# Shaping a nanobody against a Haladaptatus DUF7344 protein

Our target is a DUF7344 domain-containing protein from Haladaptatus, possibly just one domain of it.

Target sequence: MAQHQRPSLPLSEACQILSSHYRRQLLCYLQTKDADVANLDELVTHIHKKSKRETTPEQVRILLIHTHIPKLADYGVIEFDRRNKDIRYRDGTKLEDFLELLPAHTHST

The site spans two helical stretches and their neighbouring loops, and mixes hydrophobic side chains with acidic ones. Facing it is a nanobody, our binder.

Starting binder sequence: QLQLVESGGGLVQAGGSMRLSCAASRNIKGYLFGWHRQAPGKQRELVAKIYRRRTVYADSVKGRFTISRDNTKNTVYLQMNSLKVEDTAVYYCAALNPFELDAYWGQGTQVTVSS

Modelled complex:
């Protein structure tokens, strides 16, 4: 019997989720949207515009489809509707548990 | 640049209530917000914070204070009930973009609770 799930702390998973510039930009953009929904095409456009232009929109699309969206969906942070290509943010306990630990202020800044 | 302006402070009798407002200069959806306070001679301390539907409160204010947000008005509120003299402080609104870690502070509003 293969073990697909290992014991881990929510903080280590949140750090993995947030370690990618693409995943951070996806989540940042998604949270500005009404109903927390964005189409894949608009995500590709947004993220490509934010990149340093060493990638093409098609390269961004491939990375989102094959790496970043599946990873976020596996953690329960988003849902991906493959038929409509819509991505929806989910209030995920793992990521939001980590975000609760962030200070609402910075010390002596 | 996100600008924050606090309002609603003033003088209130112990046991009274007051609501503070933090008006933001643009869309605040996606930001983590906090209310902090600093009494004379003391360090600034977190009072309450809100991210989406999640809220966290300092133990000293639990059950008495409520943080809320209205994204259509780009405003965050702190409802303060059952006020105590110990709640006297300058109250600051702070905002953080949790994915880019940009932080912003308001100028503060004075709350004075008299016995």
């Amino acid at each position: 019997m293969a073990q697909h799930q290992r014991p881990s702390l929510p903080l280590s998973e949140a750090c993995q989720i947030l370690s990618s510039h693409y995943r951070r930009q996806l989540l940042c953009y998604l949270q500005t949207k009404d109903a927390d929904v964005a189409n894949l095409d608009e995500l590709v456009t947004h993220i490509h515009k934010k990149s340093k232009r060493e990638t093409t929109p098609e390269q961004v699309r491939i990375l989102l489809i094959h790496t970043h969206i599946p990873k976020l969906a596996d953690y329960g942070v988003i849902e991906f509707d493959r038929r409509n290509k819509d991505i929806r943010y989910r209030d995920g306990t793992k990521l939001e548990d980590f975000l609760e630990l962030l200070p609402a202020h910075t010390h002596s800044t | 640049q996100l600008q924050l302006v606090e309002s609603g402070g003033g003088l209130v009798q112990a046991g009274g209530s007051m609501r503070l407002s933090c008006a933001a200069s643009r869309n605040i959806k996606g930001y983590l917000f906090g209310w902090h306070r600093q009494a004379p001679g003391k360090q600034r301390e977190l009072v309450a914070k809100i991210y989406r539907r999640r809220t966290v409160y300092a133990d000293s204010v639990k059950g008495r204070f409520t943080i809320s947000r209205d994204n259509t008005k780009n405003t965050v509120y702190l409802q303060m009930n059952s006020l105590k003299v110990e709640d006297t402080a300058v109250y600051y609104c702070a905002a953080l973009n949790p994915f880019e870690l940009d932080a912003y502070w308001g100028q503060g509003t004075q709350v004075t609770v008299s016995s």

Every structure and verdict here comes from prediction, and none from measurement. Numbering runs sequentially along each chain, without an antibody scheme. Each candidate makes one replacement in the working design, the best so far, and is compared with it.

## The binder's loops around target C28 and Q31

We begin in CDR3 with N97P, at an asparagine that only grazes target C28. The prediction is a large loss, and the candidate has no reliable pose. So faint a contact hardly explains this; perhaps proline distorts the loop. We keep the asparagine.

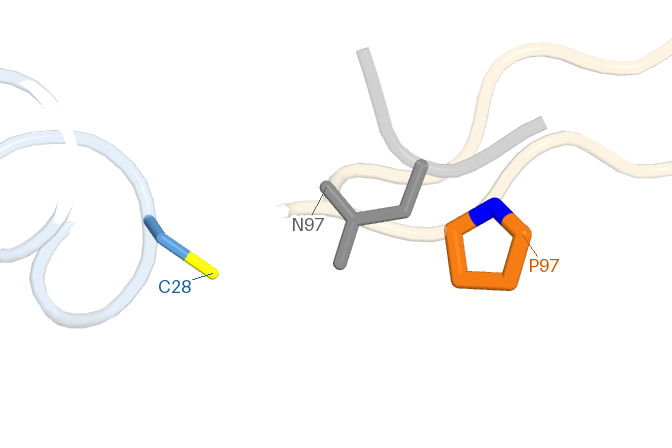
N97P is overlaid on the earlier pose near target C28, with the old side chain gray, the new one orange and the target blue. These views use one predicted model apiece and draw its polar contacts as dashes; a bond that most other predictions lack is treated as absent in the text.

In CDR2, R52V replaces an arginine that hydrogen-bonds to target Q31, rests against Y89 and forms salt bridges with D36, D91 and E96. This candidate comes out far behind in the prediction and cannot be placed with confidence. Valine presumably lacks both the reach and the charge for that acidic cluster, and the arginine stays.

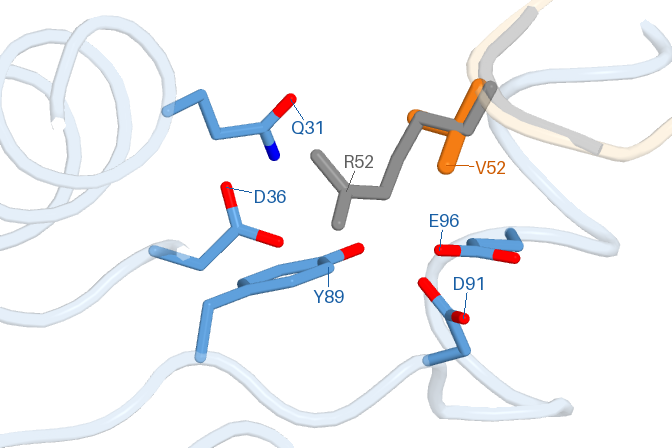
R52V is overlaid on the earlier pose among target Q31, D36, Y89, D91 and E96.

Now take K29N in CDR1. The lysine lies against target Q31, hydrogen-bonds to the K33 backbone and pairs with D36. Predicted affinity is lower, so we keep lysine. Asparagine merely brushes target Q31, T32 and D34, and the missing salt bridge is a likely cost.

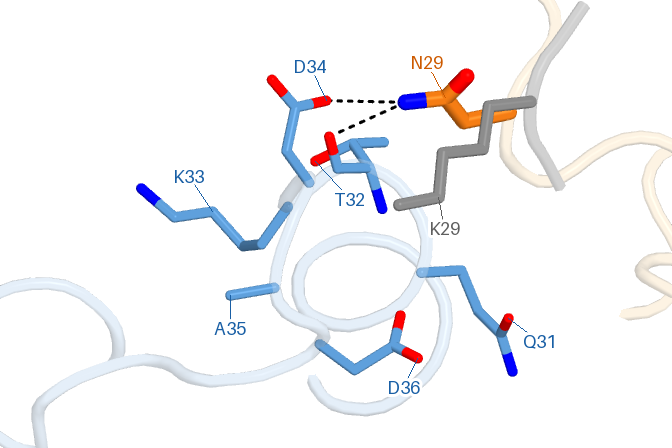
K29N is shown beside the target stretch from Q31 to D36.

R52K puts a different positive side chain where arginine meets target D36, D91 and E96. The candidate is inferior by the score and is set aside. Its pose is uncertain, but charge alone seems insufficient, perhaps because arginine's broad guanidinium group can engage several carboxylates at once.

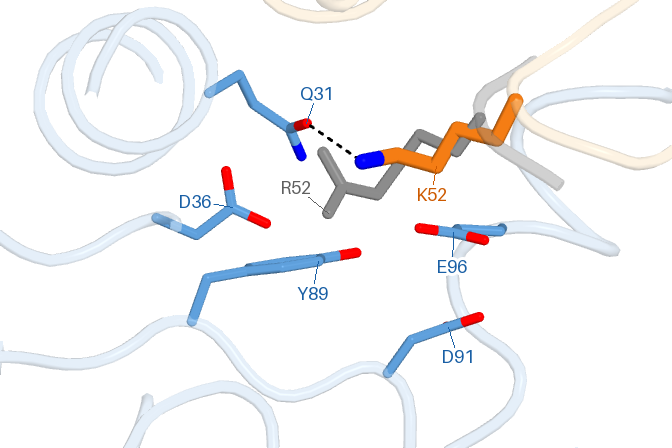
R52K is shown with target Q31, D36, Y89, D91 and E96.

## The two target helices

Back in CDR3, E100F replaces a binder glutamate that just skims target Q25 and C28. This is a predicted gain, and it becomes the working design. The phenylalanine lies along target H21, R24, Q25 and C28, while binder R52 adds packing against Q31. A broad ring probably covers this helix face better than a carboxylate that prefers water.

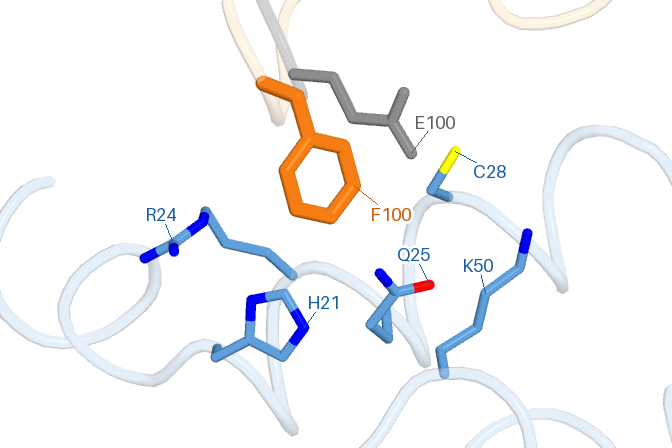
E100F is shown with target H21, R24, Q25, C28 and K50.

What about Y51M in CDR2? The tyrosine links the helices, hydrogen-bonding to target Q31 and leaning on L99. The replacement is predicted to be damaging, so tyrosine remains. Methionine touches target E96 and L99, and binder L101 picks up target L102. However, the hydrogen bond disappears, as does binder R52's packing against Q31, which suggests that the link to Q31 matters.

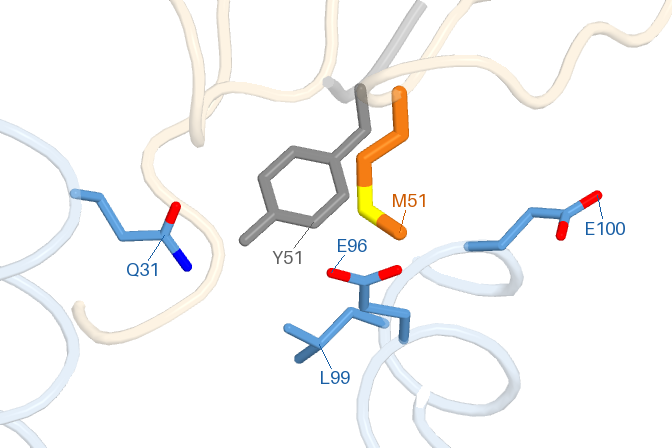
Y51M is shown with target Q31, E96, L99 and E100.

## CDR1 and the target's C-terminal loop

G34Y puts a large ring at a binder glycine with no consistent target contact. The candidate comes out ahead in the prediction, and we carry it forward. Tyrosine hydrogen-bonds to the backbone of target L102 and nestles against L102, P103 and A104, plausibly filling unused space.

Other contacts shift too. Binder L32, Y51 and W105 gain target E100, E96 and A104 respectively, while binder R53 loses a salt bridge to target D91 and binder V56 leaves target E100.

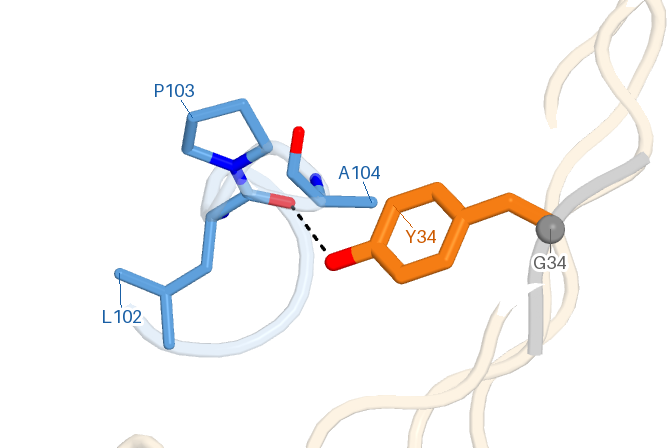
G34Y is shown with target L102, P103 and A104.

Next door, F33V shrinks a binder phenylalanine that likewise has no lasting contact with the target. It is superior by the score and joins the working design. Valine makes no regular contact either, although binder N27 gains a hydrogen bond to the backbone of target T32. The effect may be indirect, through the way CDR1 sits.

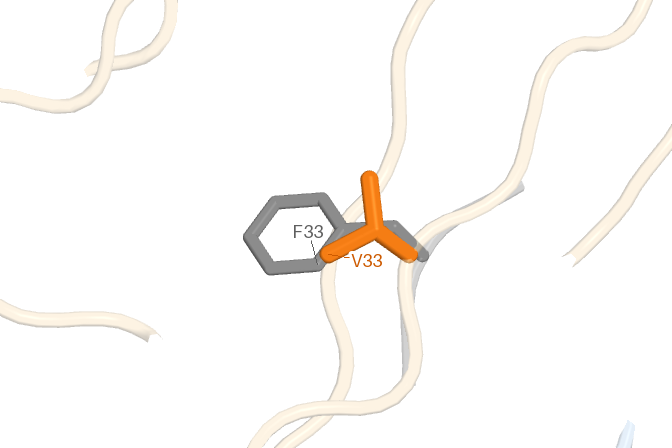
F33V is shown with no target residue close enough to draw.

## The target helix bearing C28, and the loop beyond

F99R changes a CDR3 phenylalanine that sits among target L18, L27, C28, Q31 and L99, with its backbone hydrogen-bonded to R24. The predicted loss is large, and no trustworthy pose emerges. Burying a charge in this mostly hydrophobic patch is probably costly. We keep phenylalanine.

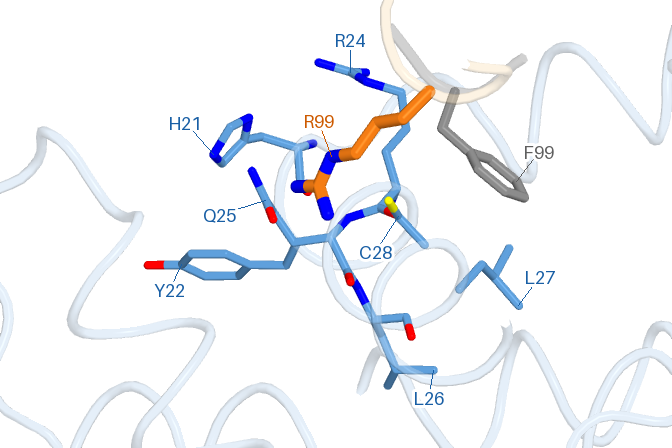
F99R is overlaid on the earlier pose beside target H21, Y22 and R24 through C28.

In CDR1, G30E adds an acidic side chain where glycine lightly touches target Q31. The candidate is far inferior by the score, so glycine stays. Without a dependable pose we can only speculate: there may be no room for glutamate, or the loop may need glycine's flexibility.

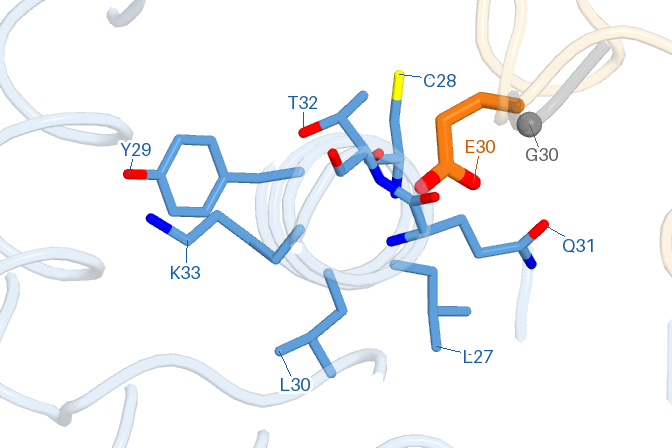
G30E is overlaid on the earlier pose beside target L27 through K33.

K29R returns to the binder lysine that contacts target Q31, the K33 backbone and D36. It is predicted to be tolerated, with essentially no change, and the working design keeps lysine. Arginine instead rests on target T32 and pairs with D34, while binder Y34 loses its packing against target L102. Apparently one salt bridge to this acidic loop can stand in for another.

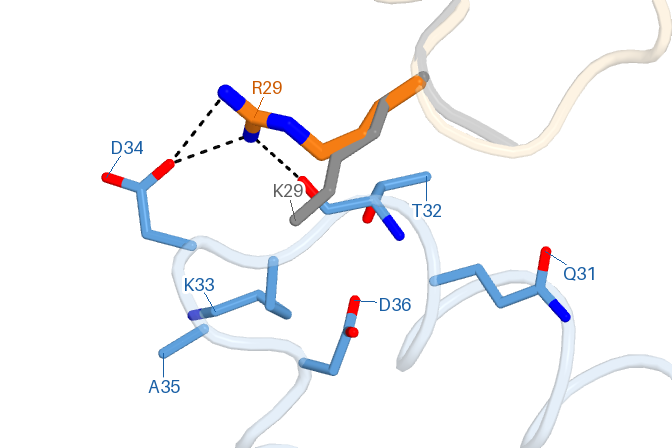
K29R is shown beside target Q31 through D36.

With F100L, we exchange the binder ring lying on target R24, Q25 and C28 for a branched side chain. Predicted affinity is lower, and the ring is retained. Leucine scarcely reaches Q25 and C28, much like the starting glutamate. The helix seems to favor a broad, flat surface over hydrophobicity alone.

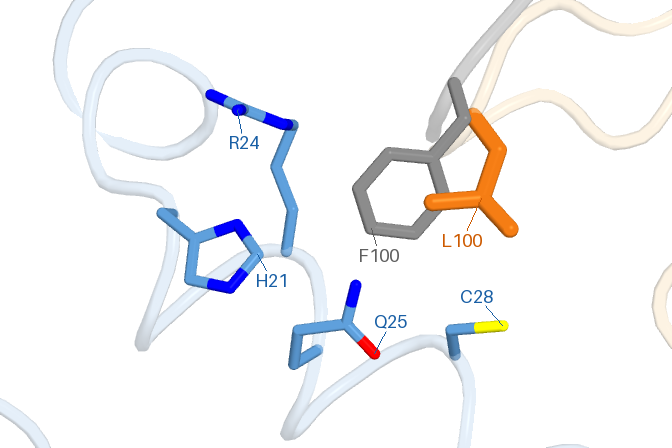
F100L is shown with target H21, R24, Q25 and C28.

## From the acidic cluster across the binding face

R52Y brings an aromatic ring to the binder position that packs against target Q31 and Y89 and bridges D36, D91 and E96. It is predicted to be severely damaging, so arginine stays. Tyrosine hydrogen-bonds to Q31 and touches Q31, Y89 and E96, but forms no salt bridges. Binder Y51 also loses its bond to Q31, and binder Y34 its packing on target L102. Both neutral replacements at position 52 carry large losses, which points to charge as a major need.

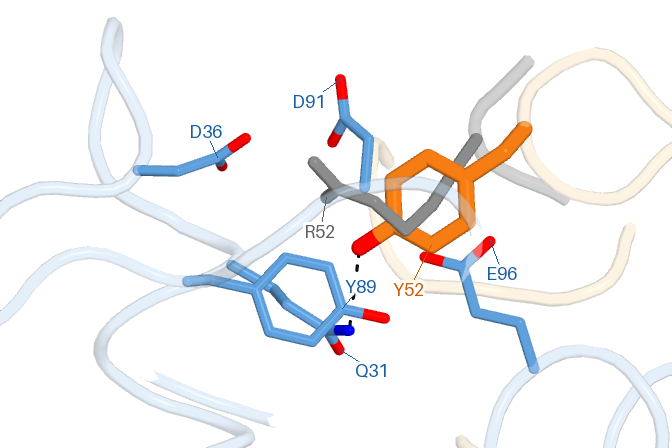
R52Y is shown with target Q31, D36, Y89, D91 and E96.

Y34G restores the binder's glycine, now with V33 beside it. The tyrosine here covers target L102, P103 and A104 and hydrogen-bonds to the backbones of L102 and A104. The candidate comes out behind in the prediction and is dropped. Glycine has no persistent contact, and target A104 trades binder W105 for binder L96. The tyrosine's hold on this loop evidently still contributes.

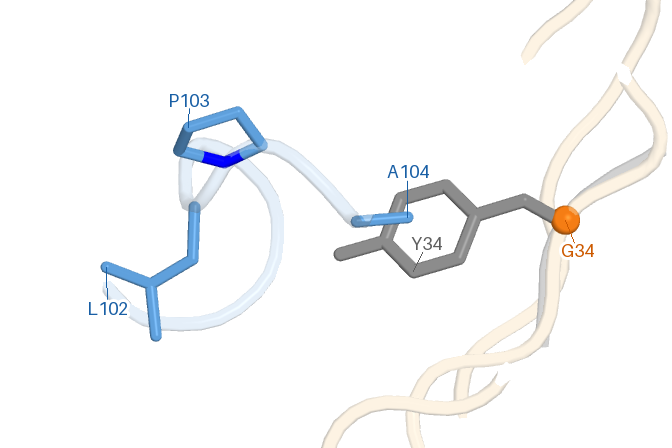
Y34G is shown with target L102, P103 and A104.

Y51G removes the binder side chain that bonds to target Q31 and lies against E96 and L99. We get a predicted loss and keep tyrosine. Glycine only grazes target E100. Binder R53 gains contact with target D91, but binder R54 loses its packing and salt bridge with E96, and binder Y34 its packing on L102. The ring may therefore help position its neighbours as well.

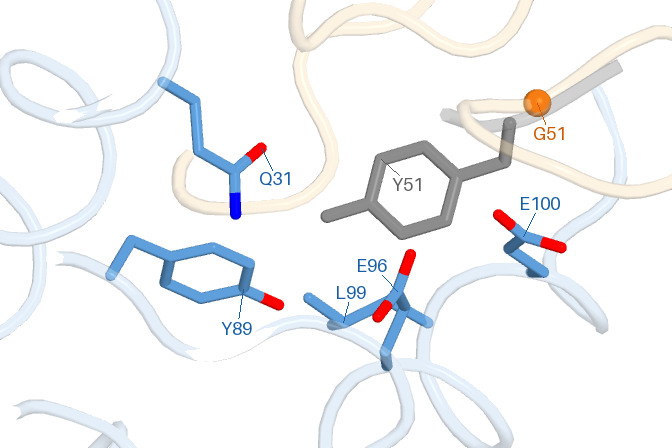
Y51G is shown with target Q31, Y89, E96, L99 and E100.

F99G takes away the binder ring seated among target L18, L27, C28, Q31 and L99. Predicted affinity is far lower, and the working design stands. Glycine just brushes target R24, Q25 and C28, while binder F100 loses R24 and C28 and meets target K50. Since both glycine and arginine fare so poorly, hydrophobic bulk at position 99 probably anchors CDR3.

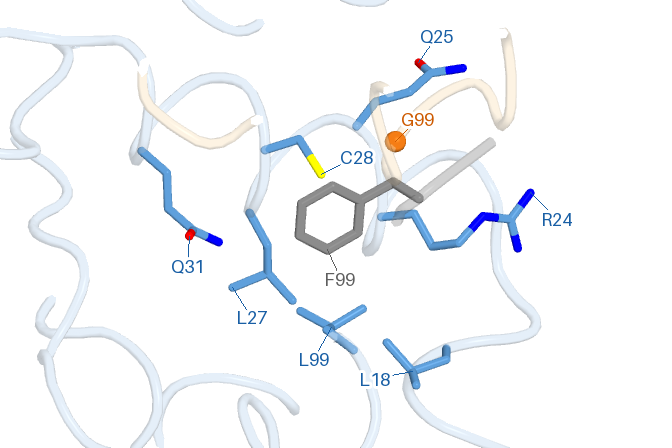
F99G is shown with target L18, R24, Q25, L27, C28, Q31 and L99.

Y51Q offers a flexible amide in place of the binder tyrosine spanning target Q31, E96 and L99. It is inferior by the score and is not adopted. Glutamine hydrogen-bonds to the backbones of target E96 and E100 and touches both, along with L99. Meanwhile binder L32, Y34 and R52 lose packing on target E100, L102 and Q31 respectively. Like methionine and glycine, glutamine misses the bond to Q31, so spanning both helices appears to be what counts.

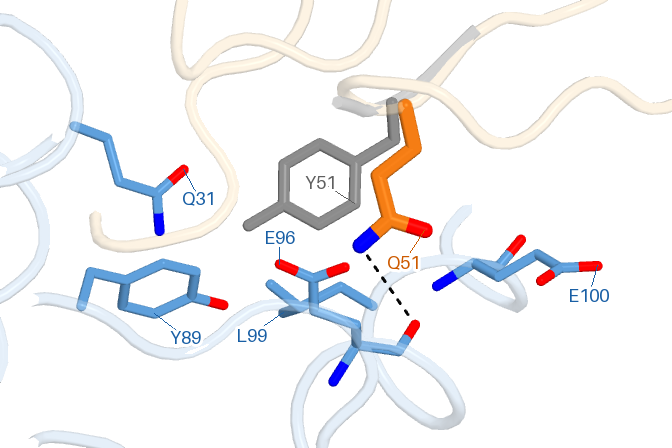
Y51Q is shown with target Q31, Y89, E96, L99 and E100.

Y34M swaps in a flexible hydrophobic chain where the binder tyrosine packs and hydrogen-bonds along target L102 to A104. The replacement is predicted to be damaging, and tyrosine stays. Methionine contacts only A104 and makes neither hydrogen bond, suggesting that this loop favors a large ring with a polar tip.

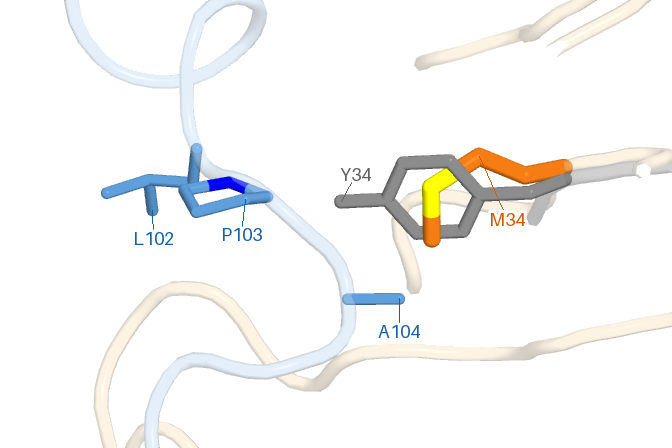
Y34M is shown with target L102, P103 and A104.

## The whole interface

The best design of the series carries F33V, G34Y and E100F. It comes out far ahead of the start in the prediction, and its interface is modelled with confidence.

Final binder sequence: QLQLVESGGGLVQAGGSMRLSCAASRNIKGYLVYWHRQAPGKQRELVAKIYRRRTVYADSVKGRFTISRDNTKNTVYLQMNSLKVEDTAVYYCAALNPFFLDAYWGQGTQVTVSS

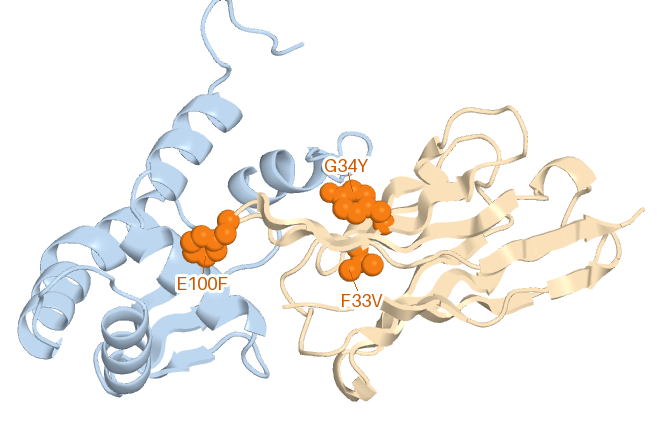
The final complex shows the target in pale blue and the binder in pale orange, with side chains that differ from the start as orange spheres.

So what does this target want? In the binder's CDR3, the predictions favor two aromatic rings: F99 in the hydrophobic patch around target L18, L27 and L99, and F100 along target R24, Q25 and C28. In CDR2, they favor Y51 to link the helices and R52 to meet target D36, D91 and E96. Binder R54 adds modelled salt bridges to target E96, D97 and E100, though no candidate varies it.

In CDR1, they favor tyrosine at 34 against the target's C-terminal loop, lysine or arginine at 29 beside the acidic loop, and valine over phenylalanine at 33, probably for indirect reasons. They count against proline at binder position 97, glutamate at 30, and giving up the rings at 34, 51 or 100. They weigh heavily against neutralizing position 52, and against leaving the hydrophobic patch at binder position 99 empty or putting a charge into it.